# Side-chain replacements in a minibinder against a Sutterella HD domain-containing protein

The target was an HD domain-containing protein from Sutterella.

Target sequence: MLNTSRIAAAFALAAKVHESQKRKGTSIPYISHPMAVASQVLVWGGTEDQFIAALLHDVLEDGGVEYAESIEADFGPNVLRIVKALSDALPKAGEKKKPWVERKTEYLAHLAQADDEVLLVSAADKWHNLTSIRDDQRKVGDEVFRRFVGSTPVMEEKKRLTLWYYREVVRIYLERGVAGADALERLLREVEDDAAPELRA

Starting minibinder sequence: DEEEERERKLKKLKKLIKKMKKDGEVDPKEMAEIFRLFIELLGDEKAQINFFDFVQFLKGDGDPDNYFVVNQ

Every structure and every effect on binding described here was predicted by computation, and none was measured.

## R36Q

Predicted affinity fell with R36Q, in the binder's second helix. Arg36 had only grazed target Ser39 and Val43, yet the glutamine variant could not be placed reliably on the target. Such light contacts did not explain the loss, and the starting design remained the parent sequence.

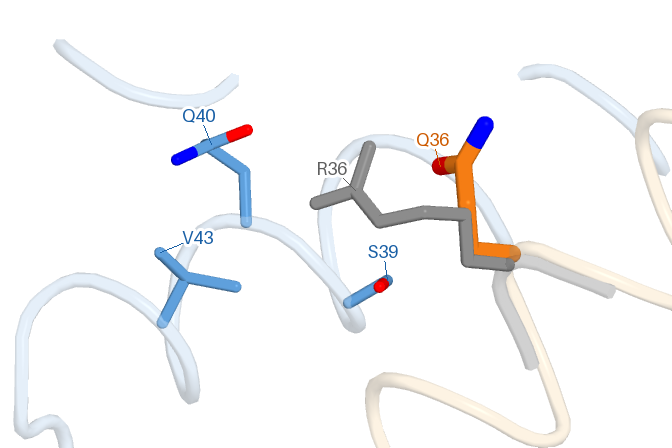
R36Q beside target Ser39, Gln40 and Val43, with the old side chain in gray, the new one in orange and target residues in blue. These views use one predicted model apiece and draw its polar contacts as dashes; the text counts only contacts that most of the models share.

## E25R/F51D/L58E

This triple replacement lowered predicted affinity and left no dependable model of the complex. Binder Glu25, in the loop after the first helix, had rested on target Met1. In the third helix, Phe51 had met target Ala15, and Leu58 had covered target Ala8 and Phe11. Carboxylates are costly to bury against nonpolar groups, a plausible cause, although the charge reversal in the loop may have contributed.

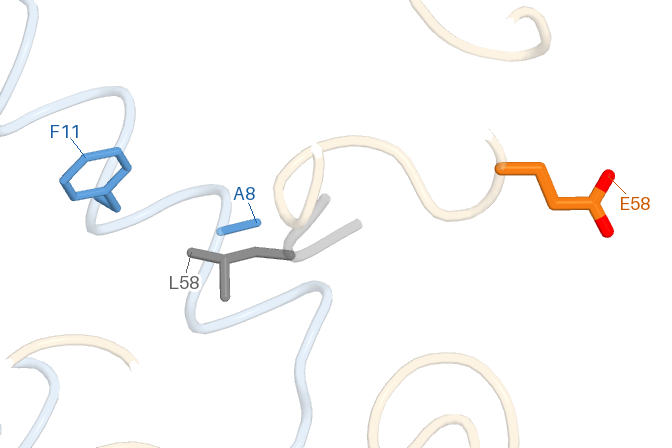
L58E near target Ala8 and Phe11, with the variant laid onto the parent's pose.

## M31A/K59Q

With M31A/K59Q, predicted affinity fell and the binding mode became uncertain. Met31 had reached from the binder's second helix into a hydrophobic cluster of target Leu2, Leu42 and Phe51, while Lys59 in the third helix lay against target Ala8. Alanine would leave most of the methionine's space empty, which made it the likelier culprit.

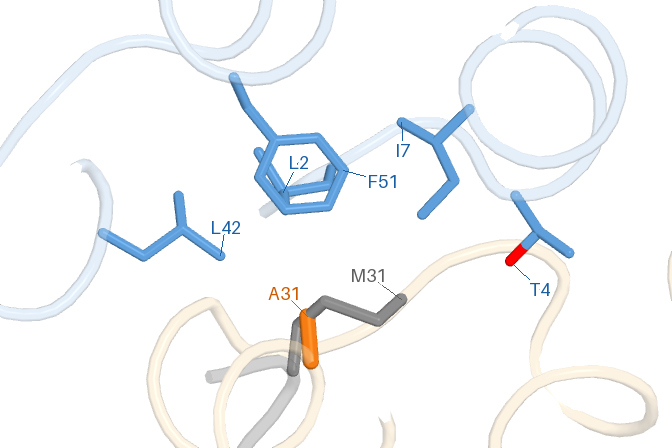
M31A among target Leu2, Thr4, Ile7, Leu42 and Phe51.

## D27S/L42M/F57V

Predicted affinity was essentially unchanged by D27S/L42M/F57V. Binder loop residue 27 still touched target Met1, and residue 42 in the second helix still met target Ser32. Position 57 in the third helix made no lasting contact as either phenylalanine or valine. A backbone hydrogen bond appeared between binder Leu58 and target Thr4 without evident net benefit, and the variant was not kept.

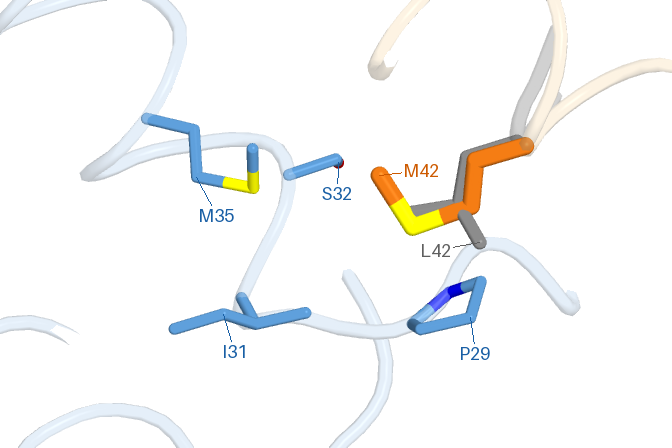
L42M beside target Pro29, Ile31, Ser32 and Met35.

## M20L/F54V

The pair M20L/F54V reduced predicted affinity, and no convincing arrangement on the target emerged. Met20 in the binder's first helix had leaned on target Thr4, and Phe54 in the third on target Phe11. Both new side chains were hydrophobic but shorter and branched, so reach and shape may have mattered at one or both sites.

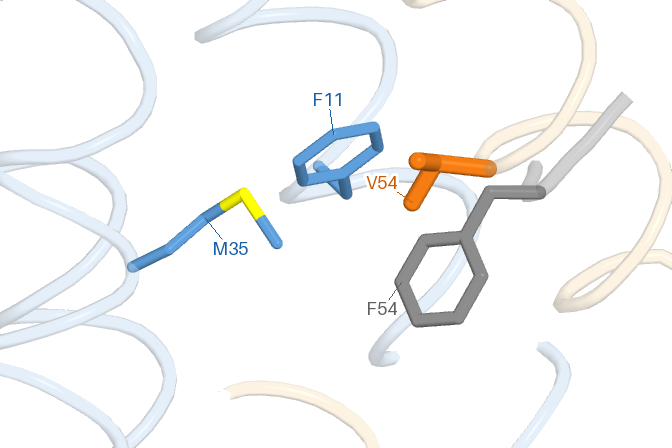
F54V near target Phe11 and Met35.

## K59Q

On its own, K59Q raised predicted affinity, and this variant became the parent sequence. Glutamine lay against target Ala8 as lysine had. The gains appeared in the binder's loop, where the backbones of Gly24 and Glu25 formed hydrogen bonds to target Thr4, and Val26 settled against target Leu2. How the replacement brought this about was unclear, but the result pointed to M31A as the harmful member of the earlier pair.

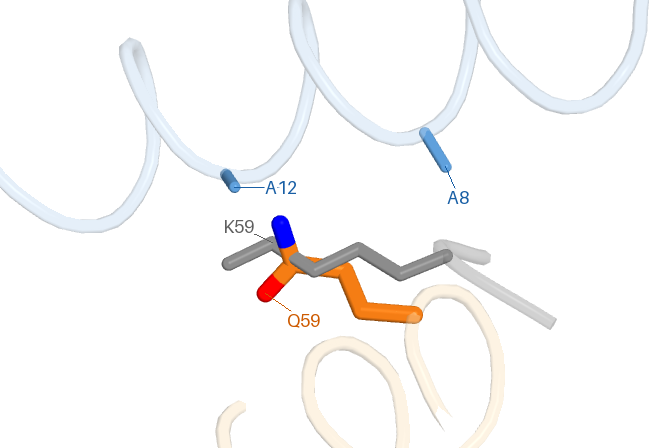
K59Q near target Ala8 and Ala12, with the old binder laid onto the new pose.

## G24N/D27E/F51P

Predicted affinity rose sharply with G24N/D27E/F51P, and all three replacements were carried forward. Asn24 hydrogen-bonded to target Thr4 in place of glycine's backbone bonds, and Glu27 kept the contact with target Met1. Binder Val26 now touched Thr4, though Glu25 lost its bond to it.

In the third helix, Pro51 retained the contacts that phenylalanine had made in the parent with target Pro29 and Ile31, while target Ala15 passed to binder Phe52. Binder Leu42 also regained target Ser32. A compact proline may have let the helices seat more closely, but no variant separated its contribution from those in the loop.

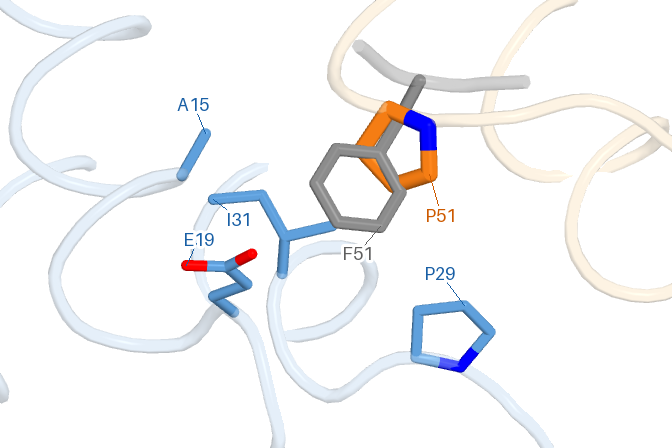
F51P among target Ala15, Glu19, Pro29 and Ile31.

## M20W/P28L/M31E

A steep fall in predicted affinity followed M20W/P28L/M31E, and the binder no longer had a well-defined position. In the parent, Met20 had touched target Thr4, Pro28 in the second helix had met target Leu2, and Met31 had nestled among target Leu2, Ile7, Leu42 and Phe51. A charge in that cluster was probably costly, though the added bulk at positions 20 and 28 could also have interfered.

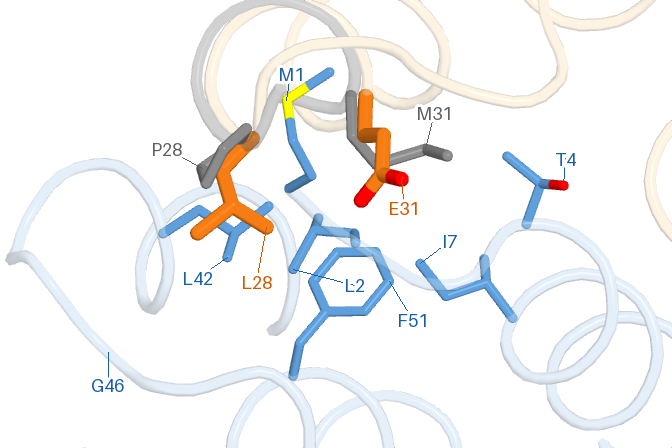
M31E and P28L near target Leu2, Ile7, Leu42 and Phe51, with the variant laid onto the parent's pose.

## L42F

L42F alone sent predicted affinity far below that of the parent sequence. Leucine had rested on target Ser32, whereas phenylalanine found no stable partner, and binder Pro51 lost target Pro29. The rigid ring apparently fitted this site poorly and disturbed the packing nearby.

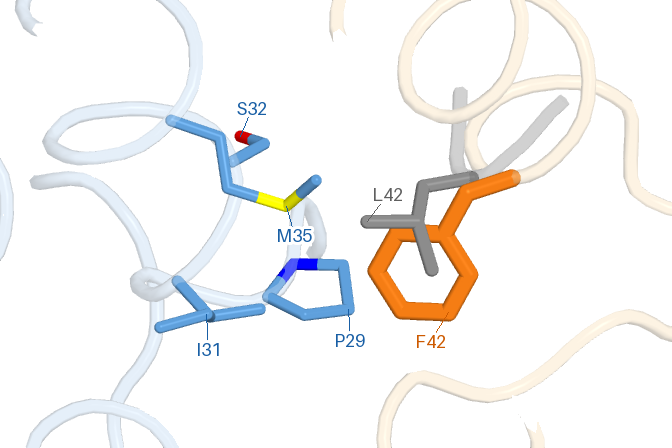
L42F beside target Pro29, Ile31, Ser32 and Met35.

## L42M

Methionine at the same position left predicted affinity about level, and the parent sequence stood. Met42 kept target Ser32 and also reached target Pro29 and Ile31. Its flexible chain presumably adapted where the ring could not, although wider contact did not by itself improve the prediction.

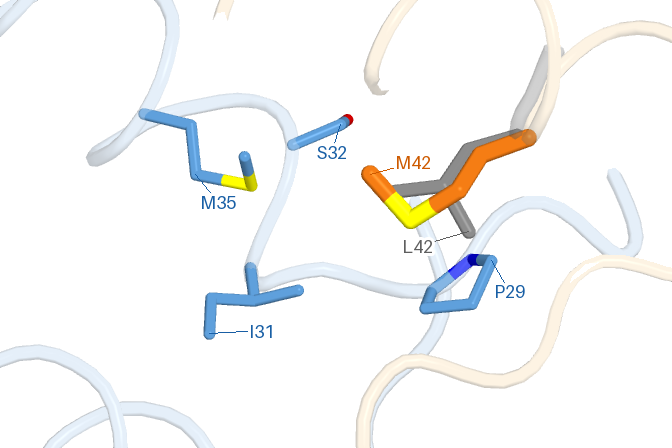
L42M with target Pro29, Ile31, Ser32 and Met35.

## F38V/P51W/F54V

Predicted affinity dropped heavily with F38V/P51W/F54V. Val38 in the second helix still touched target Met35, but Val54 lost that residue and kept only target Phe11. Trp51 held target Pro29 while losing Ile31. Binder Leu42 also parted from target Ser32, and Phe52 from target Ala15 and Lys16. Shrinking two side chains and enlarging a third probably spoiled the match between the surfaces, even though all remained hydrophobic.

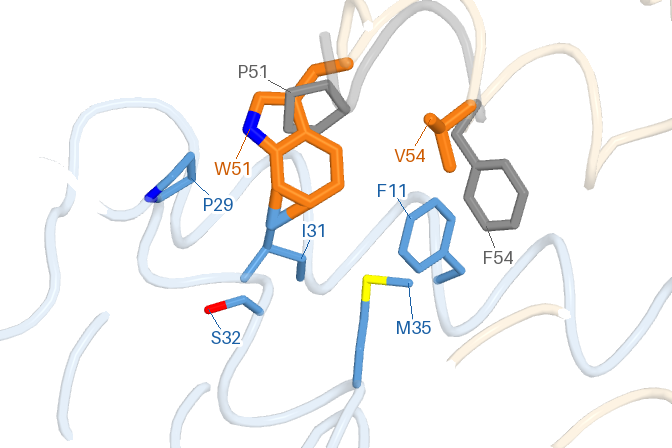
P51W and F54V near target Phe11, Pro29, Ile31, Ser32 and Met35.

## N24S/E25P/F52Y

This variant showed a large fall in predicted affinity. Ser24 failed to keep asparagine's hydrogen bond to target Thr4. Pro25 still met target Met1, but binder Val26 lost its packing against target Leu2 and Thr4, suggesting a distorted loop. Tyr52 only brushed target Ala15 and Lys16, where phenylalanine had packed against both and Glu19, and binder Phe35 lost target Ala38. With several regions affected, no single replacement could be blamed.

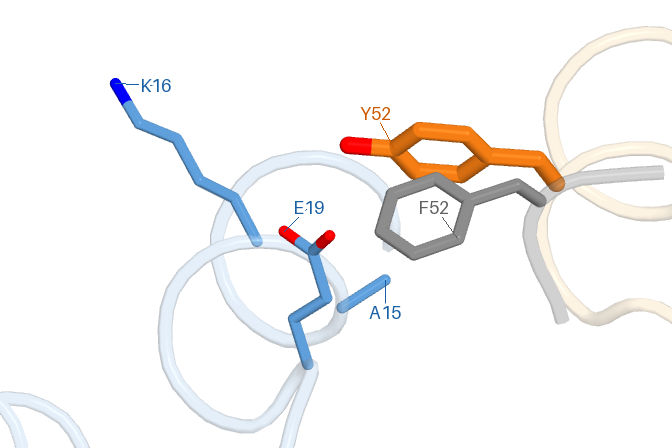
F52Y beside target Ala15, Lys16 and Glu19.

## K21L/N24G

K21L/N24G cut predicted affinity severely. Position 21 in the first helix had no persistent target contact before or after, whereas the return to glycine at 24 reduced a hydrogen bond with target Thr4 to a glancing touch. This suggested that Asn24 mattered in this parent, although an indirect effect of Leu21 could not be excluded.

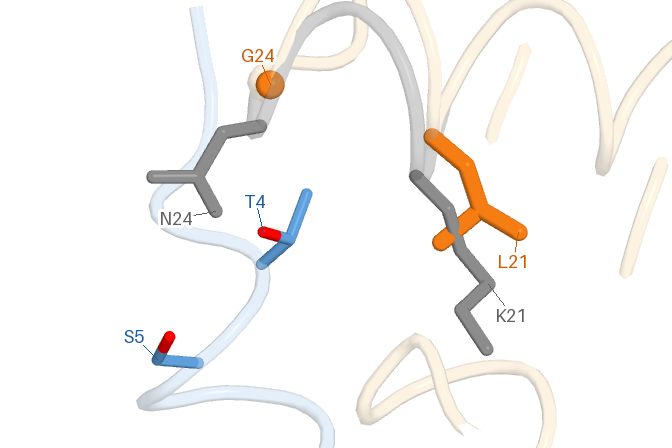
N24G and K21L with target Thr4 and Ser5.

## L42M/G43L

Predicted affinity rose with L42M/G43L, which became the new parent sequence. Met42 again spanned target Pro29, Ile31 and Ser32. Next to it, Leu43 lightly touched target Ile28 and Pro29, where glycine had skimmed only Ile28. Because L42M alone had been neutral, the gain seemed to require Leu43, by itself or together with methionine.

The effect may have been indirect, since leucine favors a helix more than glycine does. Binder Met20 and Glu25 gained backbone hydrogen bonds to target Thr4, and Asn24 bonded to target Ser5. Meanwhile binder Val26, Pro51 and Leu58 lost their contacts with target Thr4, Pro29 and Phe11, respectively.

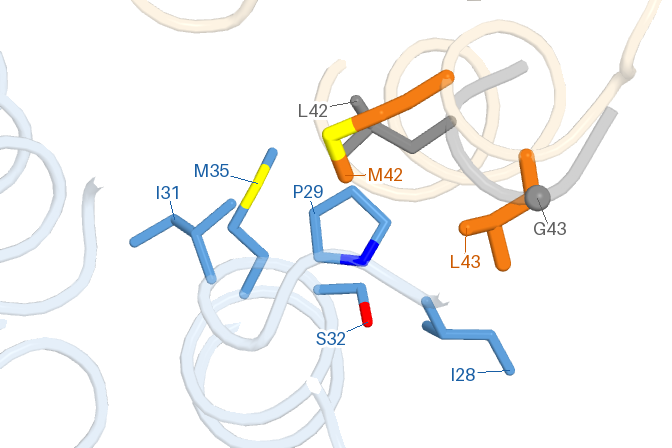
L42M and G43L beside target Ile28, Pro29, Ile31, Ser32 and Met35.

## L58R/Q59F

L58R/Q59F lowered predicted affinity greatly. Arg58 gave up leucine's contact with target Ala8, although Phe59 packed against that alanine more fully than glutamine had. The three newly gained hydrogen bonds disappeared, and binder Asn24 and Val26 returned to their earlier contacts with target Thr4. A charged side chain probably suited this nonpolar patch poorly, but the new ring may also have shifted the binder.

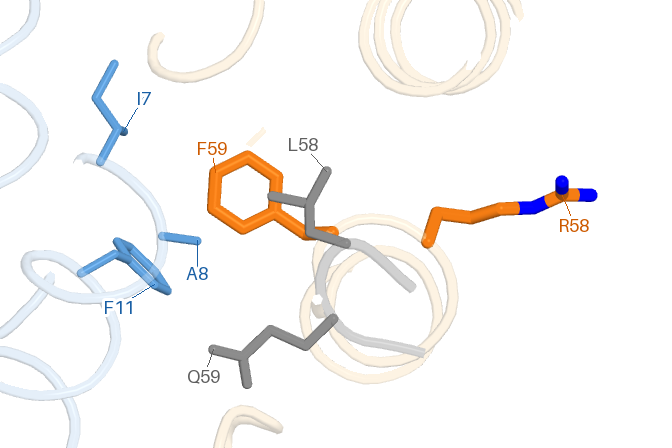
Q59F and L58R near target Ile7, Ala8 and Phe11, with the old binder laid onto the new pose.

## E25D/F35H/F54H

With E25D/F35H/F54H, predicted affinity fell steeply and the complex could no longer be modelled with confidence. Phe35 in the binder's second helix had been surrounded by target Phe11, Met35, Ala38, Phe51 and Leu55, and binder Phe54 had also met Phe11. Histidine is smaller and more polar, and its nitrogens would probably find few partners there. Glu25 had bonded to target Thr4 through its backbone, so aspartate seemed a less likely cause.

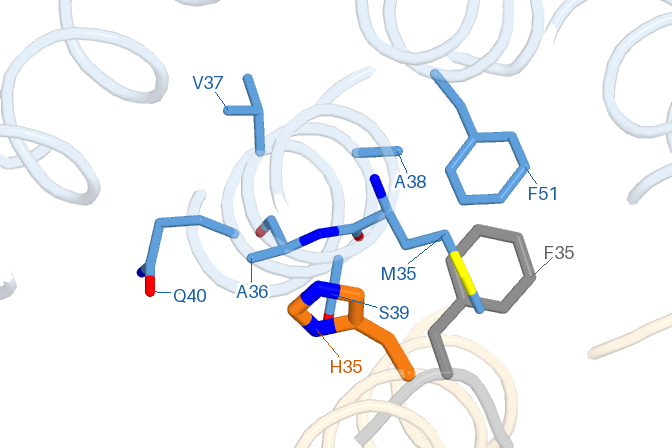
F35H near target Met35, Ala38, Ser39 and Phe51, with the variant laid onto the parent's pose.

## N24M/A32S

Predicted affinity held roughly steady with N24M/A32S, which was not adopted. Met24 preserved the main-chain hydrogen bond with target Thr4 but lost the bond to target Ser5. In the second helix, Ser32 kept alanine's backbone bond to target Ser39 and added another hydrogen bond to the same residue. The changes may have cancelled, or each may have mattered little.

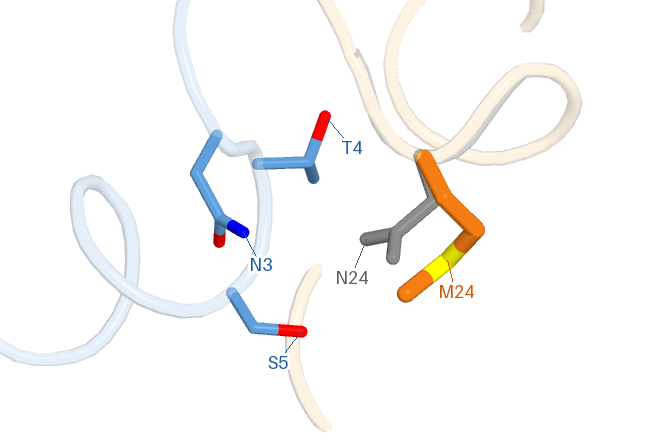
N24M beside target Asn3, Thr4 and Ser5.

## The final design and what the target favored

The best design was the L42M/G43L variant, which carried G24N/D27E/L42M/G43L/F51P/K59Q relative to the start. Its predicted affinity was far higher than that of the starting design, and its interface was modelled with confidence.

Final sequence: DEEEERERKLKKLKKLIKKMKKDNEVEPKEMAEIFRLFIELMLDEKAQINPFDFVQFLQGDGDPDNYFVVNQ

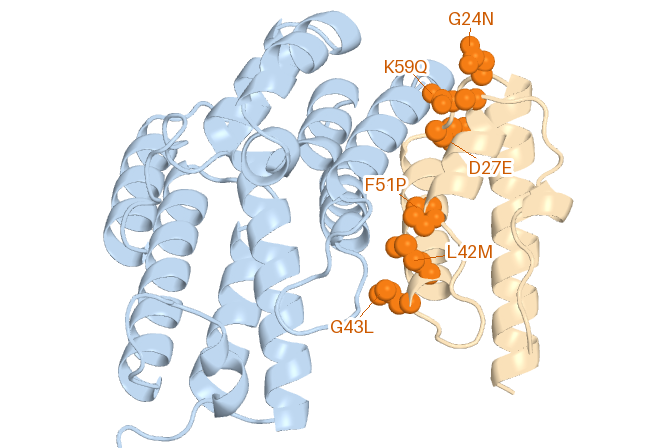
The final complex, with the target in pale blue, the binder in pale orange and side chains that differ from the start as orange spheres.

The predictions favored a closely fitted hydrophobic core. Binder Met31 filled the cluster of target Leu2, Ile7, Leu42 and Phe51, while binder Phe35, Phe38, Ile39 and Phe54 covered the surface around target Phe11 and Met35. Binder Phe52, Val55 and Leu58 extended this face across target Ala15, Ala12 and Ala8. Near target Pro29 and Ile31, the preferred combination was a compact Pro51, a flexible Met42 and Leu43. Glutamine did better than lysine at binder position 59.

Polar recognition relied largely on the binder's backbone, with residues 20, 24 and 25 bonding to target Thr4, residue 26 to Leu2 and residue 32 to Ser39. Asparagine served at position 24, and methionine was tolerated there alongside A32S.

The predictions disfavored glutamine at binder position 36 and phenylalanine at 42. Combined replacements also argued, less directly, against charged or polar groups on the hydrophobic face, smaller side chains at 31, 35 and 54, tryptophan at 51, and exchanging Asn24 for glycine or serine.